Helical contacts and side-chain fit on an HPt domain

How does a small protein grip a helical surface where greasy side chains sit right beside charged ones, and glycines leave stretches of backbone exposed? That is the problem posed by this target, an HPt domain-containing protein from unclassified Gammaproteobacteria. Every structure and binding effect here is computed, and none is measured.

Target sequence: MINLNYLKTIFGDDQKEINEFLNLFVNSAQKSVQEIEQATQNKNVRLLKFQLHKLKGSAGNSGFVKLADVCQQAEDHIEQQDWTLIARDCLEIKNYILRLENEVAKKSIACS

Starting binder, a 72-residue minibinder: SEEEEEKRRMIKLLLKALPNTVKQFPEKVAELKEKIDSGDEEEVAKIISDVENKIGQIEELLNSIAELYRSL

Backbone model:
């Protein structure tokens, strides 16, 4: 799930910077997931669109194309007002970030 | 402070990512012109969407930098 070739176009072979950038993304994404969950429960469309748009942008910046695609899919489902599909998309986003958190933690341990 | 130094380091990482996204625009513009000239409507739409996504990526990099800077 981590695209090292993409990240190397930004940071070269500097693994410390790559890990720091990935940690920066994971921390921000975890906060976004919390906001997305609350906005979905409250059916707060404005906050949900804002957080999905933000997460889509940051996922793209970090090379997580699939995650950015799921964020776009969720935005499309908001336009359709399909709260069942929105909830499924938000769960997929949460699970993606949980898996990514584990992968980044493993790489930080290996590199120290 | 240690927290302030951490935020400044995060800003530097985000600033490294910003030029990478921006430098792709001249090539995208040239590709877009080529596809417009050839009448490839489907590829034109795809390239426009790709550019719109990169604008969103730039926006989020700048928002992240501004948020960190404001919190110093």
């Amino acid at each position: 799930m981590i695209n090292l070739n993409y990240l190397k176009t930004i940071f070269g072979d500097d693994q410390k910077e790559i890990n720091e950038f990935l940690n920066l993304f994971v921390n921000s994404a975890q906060k976004s997931v919390q906001e997305i969950e609350q906005a979905t429960q409250n059916k707060n469309v404005r906050l949900l669109k804002f957080q999905l748009h933000k997460l889509k942008g940051s996922a793209g910046n970090s090379g997580f194309v699939k995650l950015a695609d799921v964020c776009q899919q969720a935005e499309d489902h908001i336009e359709q007002q399909d709260w069942t599909l929105i909830a499924r998309d938000c769960l997929e986003i949460k699970n993606y970030i949980l898996r990514l958190e584990n992968e980044v933690a493993k790489k930080s341990i290996a590199c120290s | 402070s240690e927290e302030e130094e951490e935020k400044r380091r995060m800003i530097k990482l985000l600033l490294k990512a910003l030029p990478n996204t921006v430098k792709q625009f001249p090539e995208k513009v040239a590709e877009l012109k080529e596809k417009i000239d050839s009448g490839d409507e489907e590829e034109v739409a795809k390239i426009i969407s790709d550019v719109e996504n990169k604008i969103g990526q730039i926006e989020e990099l700048l928002n992240s930098i501004a948020e960190l800077y404001r919190s110093l």

Binder helix 1 lies against the target's hydrophobic I10, F11, F21 and L24 and its acidic E17 and E20. Helix 2 meets target H53, K54, G57, S58, G60 and N61. Each step makes one or two replacements in the template, meaning the best binder so far, and is compared with it.

Step 1. Re: Q57L/E67F, this binder is predicted to bind far more loosely, and the template stands. Binder Q57, on helix 2, lies over target G57 and G60 and makes a backbone hydrogen bond with N61, while E67 only grazes target K54. The variant has no reliable pose. Losing the glutamine's polar contact may matter, but the two replacements cannot be separated.

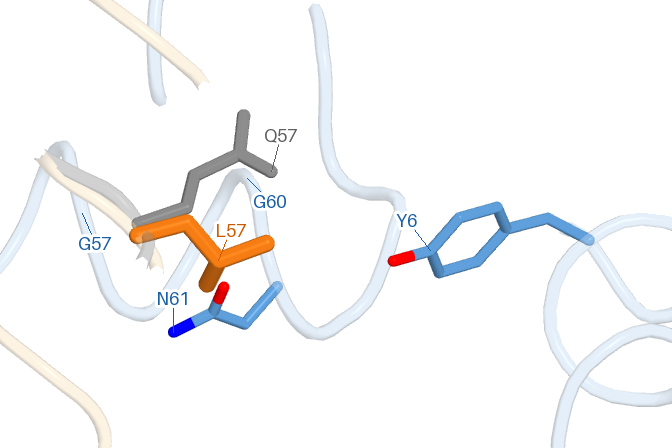
Q57L overlaid on the template's pose near target G57, G60 and N61, with the old side chain gray, the new one orange and target residues blue. In every panel, a dashed line is a polar contact in that particular model; the description keeps to bonds found in a majority of the models.

Step 2. Should R9W/E67I be adopted, the target is expected to be held far more weakly, so it is dropped. Tryptophan cannot reproduce the salt bridge from binder R9, on helix 1, to target E20, and isoleucine removes a charge at the interface's edge. With no dependable pose, the cause stays open.

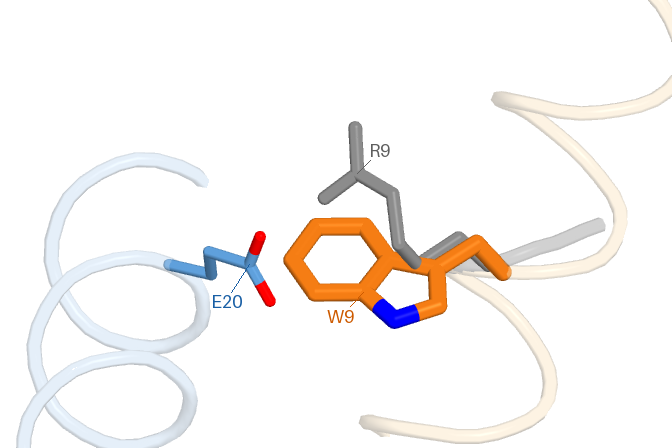
R9W overlaid on the template's pose beside target E20.

Step 3. In the L13R/I58T variant, predicted recognition of the target is much poorer, and the template stays. Binder L13 rests against target E17, E20 and F21, whereas I58 hardly reaches N61. No credible complex emerges. Despite the nearby acids, position 13 may need a nonpolar side chain to cover F21, though I58T could also contribute.

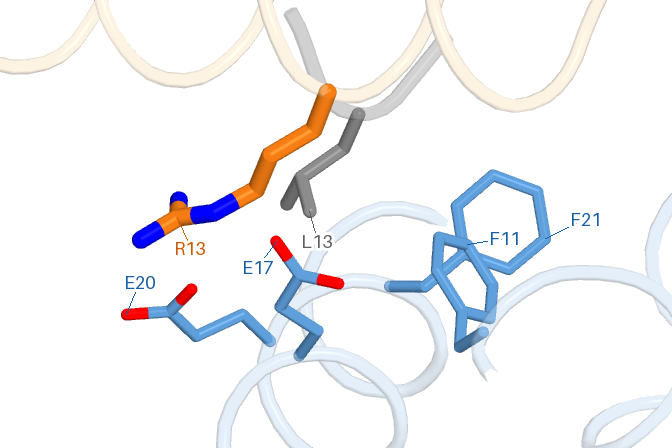
L13R overlaid on the template's pose among target F11, E17, E20 and F21.

Step 4. Against the template, M10R/Q57W is predicted to make a poorer binder and is discarded. Binder R10 still touches target L24, as methionine does, but W57 meets F21, S58 and N61, without the glutamine's hydrogen bond. The pose shifts: binder N20 and E60 gain hydrogen bonds to target Y6 and S28, while binder L14 leaves L24 and A17 leaves I10 and F21. The new bonds apparently fail to repay the lost packing.

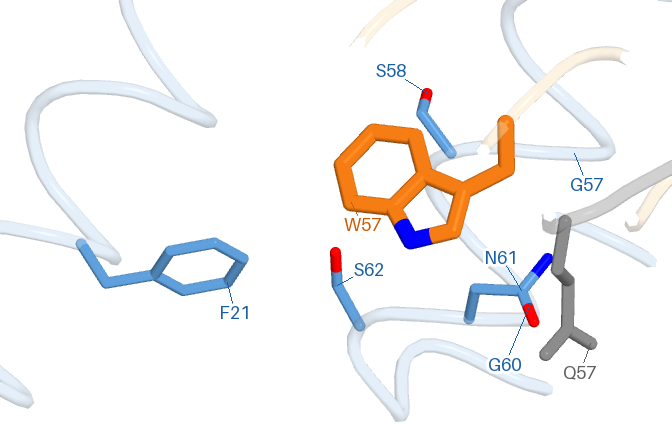
Q57W with target F21, G57, S58, G60 and N61.

Step 5. The modelled interaction of the L14Y variant gains strength, and it becomes the template. Leucine at this helix 1 position touches only target L24. Tyrosine reaches F21 too, and binder L13 also picks up L24. The longer, flat side chain probably covers this hydrophobic patch more completely.

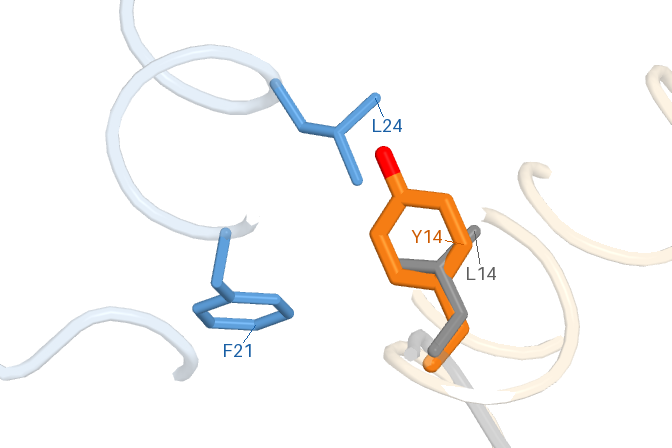
L14Y beside target F21 and L24.

Step 6. N20L comes out as affinity-reducing in the prediction and is not kept. Binder N20, farther along helix 1, touches target I10, and leucine adds Y6. That looks like a sensible hydrophobic match, so the contacts do not explain the loss.

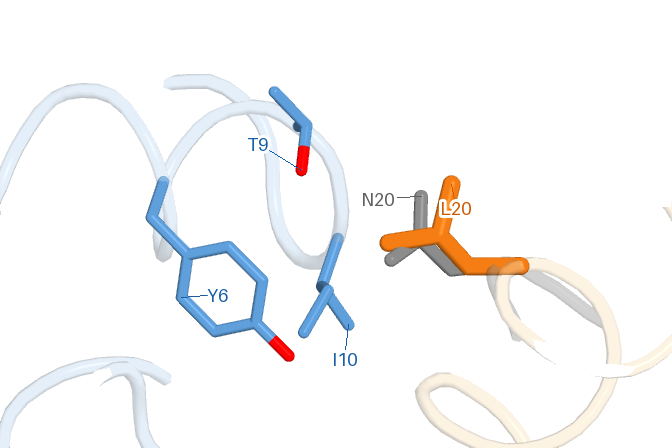
N20L near target Y6, T9 and I10.

Step 7. With Q57R/E60F, the binder is predicted to bind much more loosely, leaving the template in place. Binder Q57 and E60 together cover target K54, G57, S58, G60 and N61, and the variant finds no trustworthy pose. Extra bulk over glycines and a more positive charge near K54 are both plausible culprits.

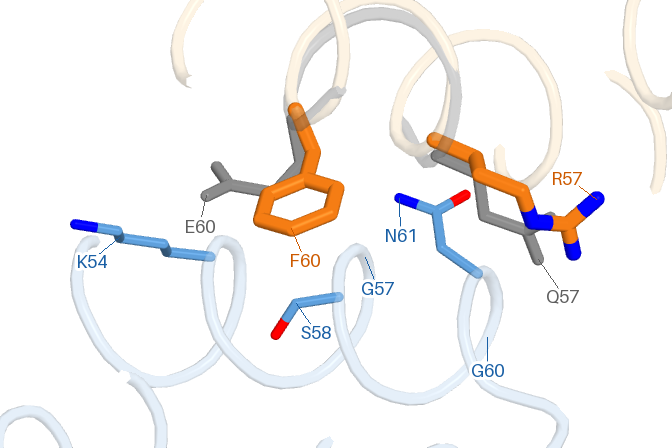
Q57R/E60F overlaid on the template's pose near target K54, G57, S58, G60 and N61.

Step 8. If Y14I is adopted, the predicted hold on the target is far weaker, so tyrosine stays. The binder's ring spans target F21 and L24, but with isoleucine the pose becomes uncertain. Since leucine does support a pose, hydrophobicity alone seems insufficient. Isoleucine's branch near the backbone may fit badly.

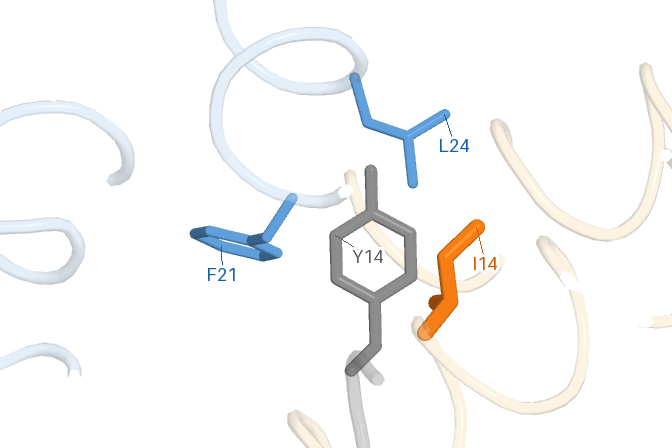
Y14I beside target F21 and L24.

Step 9. For G56Q, computed recognition is much poorer, and the replacement is dropped. Binder G56, on helix 2, just brushes target G57. Glutamine finds no lasting partner, and neighbouring binder Q57 loses its own contact with G57. Glycine perhaps lets the two helices approach closely.

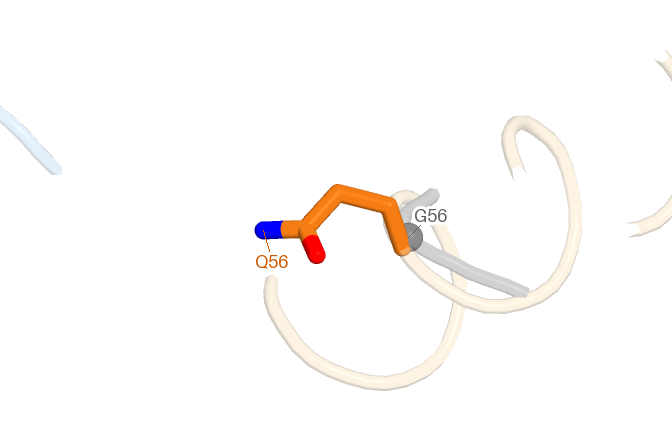
G56Q, with the old binder overlaid on the new pose and no target residue close enough to draw.

Step 10. Relative to the template, E60D is predicted to leave a far poorer binder and is set aside. Binder E60 lies along target K54, G57 and S58. Aspartate keeps the charge but is one methylene shorter, and no convincing pose results. This suggests that reach matters here and that negative charge is not enough.

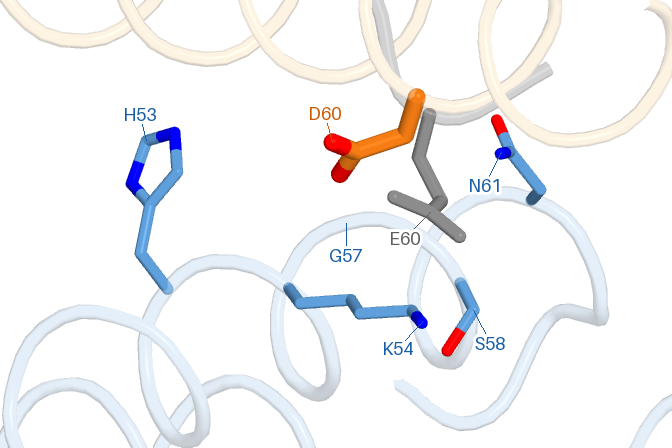
E60D overlaid on the template's pose near target H53, K54, G57 and S58.

Step 11. The predicted interaction of A17F/N20R loses a great deal of strength, so the template is unchanged. Binder A17 nestles against target I10 and F21, with N20 also touching I10. The variant lacks a reliable pose. Phenylalanine may overfill the alanine's space, or arginine may suit I10 poorly.

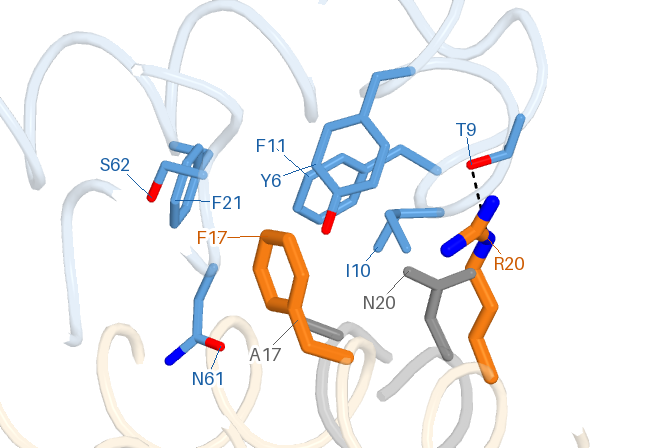
A17F/N20R near target Y6, I10, F11 and F21.

Step 12. The prediction marks R9M/L13F as strongly affinity-reducing, and neither replacement is kept. Binder R9 pairs with target E20, and L13 now sits among F11, E17, E20, F21 and L24. No dependable complex forms in the model. A rigid ring could crowd so enclosed a position, but its effect is not isolated from R9M.

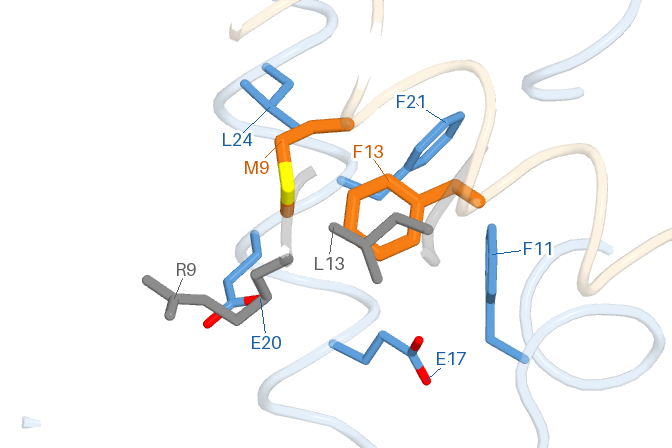
R9M/L13F among target F11, E17, E20, F21 and L24.

Step 13. As for L61K, predicted binding is far looser, and leucine stays. Binder L61, on helix 2, leans against target N61, while the lysine variant has no well-defined pose. A flexible, charged side chain is probably a poor substitute for that compact nonpolar surface.

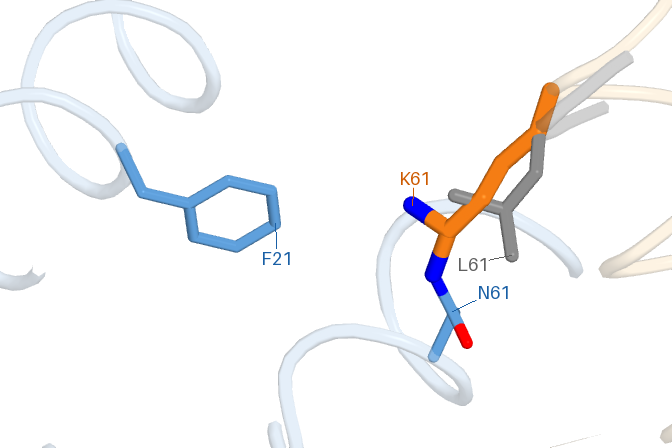
L61K near target F21 and N61.

Step 14. Should L61A be adopted, the target is expected to be held more weakly, so it is passed over. Alanine scarcely reaches target N61, and binder A17 loses target F21. The leucine's bulk may therefore help seat helix 1 as well as make its own contact.

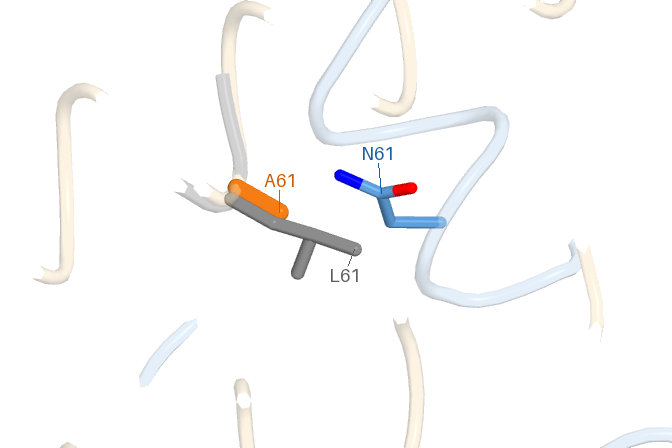
L61A beside target N61.

Step 15. In the R9Y/M10Q variant, predicted recognition is better, and both replacements enter the template. Binder Y9 lies against target E20 in place of the salt bridge, while Q10 hydrogen-bonds to E20 and retains methionine's contact with L24. The pair wins even though binder E6 comes near the like-charged E20 and L13 loses L24. Glutamine plausibly suits this polar and nonpolar boundary, but neither replacement is tested alone.

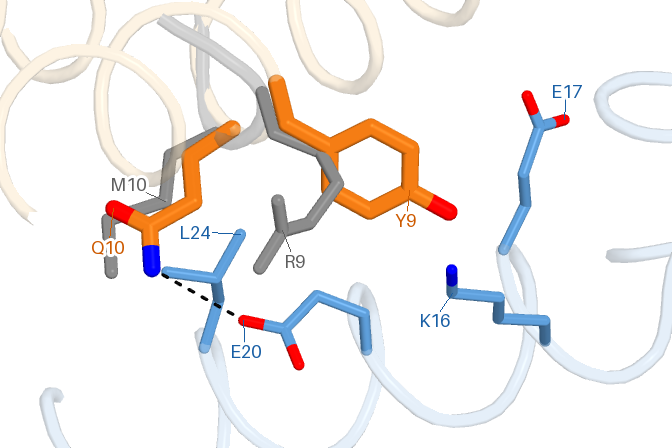
R9Y/M10Q near target K16, E17, E20 and L24.

Step 16. Against the template, N20Y/P26F is predicted to make a better binder and is carried forward. Binder Y20 extends the asparagine's contact with target I10 to Y6 and T9, although a salt bridge from binder K12 to target E17 disappears. Position 26 has no stable target contact before or after. A ring may cover this patch better than leucine does in step 6, but removing a proline could also steady helix 1, so credit stays with the pair.

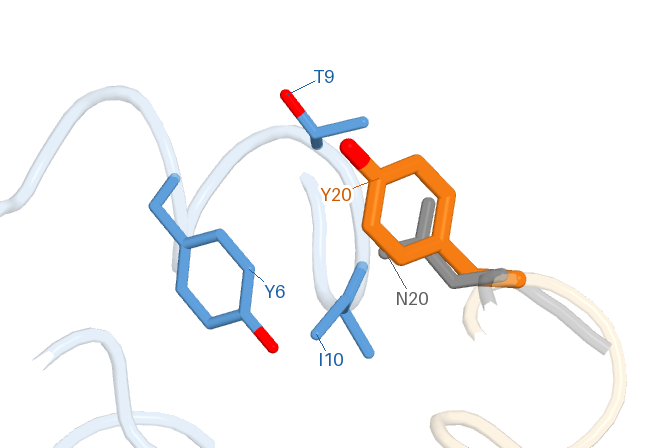
N20Y with target Y6, T9 and I10.

Step 17. The modelled interaction of L61Q loses strength, and the template is retained. Binder Q61 still touches target N61 and even adds a hydrogen bond to it. Taken with the lysine and alanine results, this suggests that nonpolar bulk is worth more here than a polar partner.

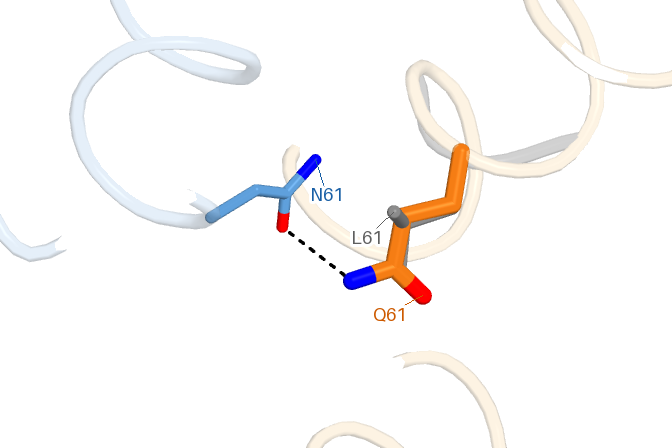
L61Q beside target N61.

The best design overall comes from step 16 and carries R9Y/M10Q/L14Y/N20Y/P26F. It is predicted to bind far better than the start, with a confidently modelled interface.

Final sequence: SEEEEEKRYQIKLYLKALPYTVKQFFEKVAELKEKIDSGDEEEVAKIISDVENKIGQIEELLNSIAELYRSL

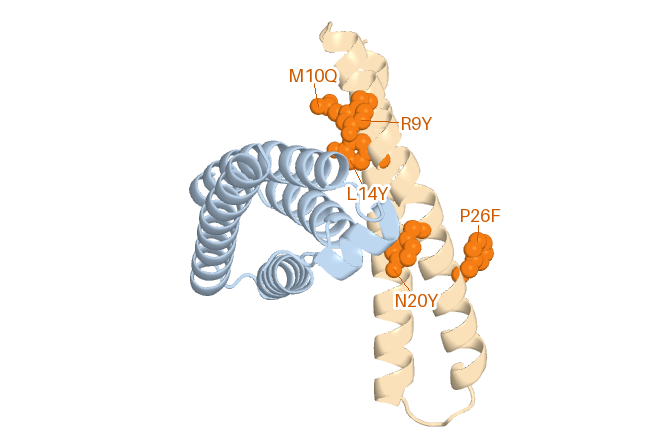
The final complex, with the target pale blue, the binder pale orange and side chains that differ from the start as orange spheres.

So what does this target want? On binder helix 1, the predictions favor tyrosine at 14 over target F21 and L24, with L13 and the small A17 alongside and K16 paired with target E17. They also favor Y9 with Q10 around target E20, and Y20 on target Y6, T9 and I10, tested together with F26.

On helix 2, the predictions favor the original residues: glycine at 56, glutamine at 57 bonding to target N61, a full-length glutamate at 60 forming a salt bridge with target K54, and leucine at 61. Binder E59 adds a hydrogen bond to target H53 but is never varied.

The models argue against isoleucine at 14, leucine at 20, glutamine at 56, aspartate at 60, and small, polar or charged side chains at 61. Replacements at 13, 17 and 57 also fare badly, though only ever in pairs. An extra contact or hydrogen bond does not by itself ensure better predicted binding.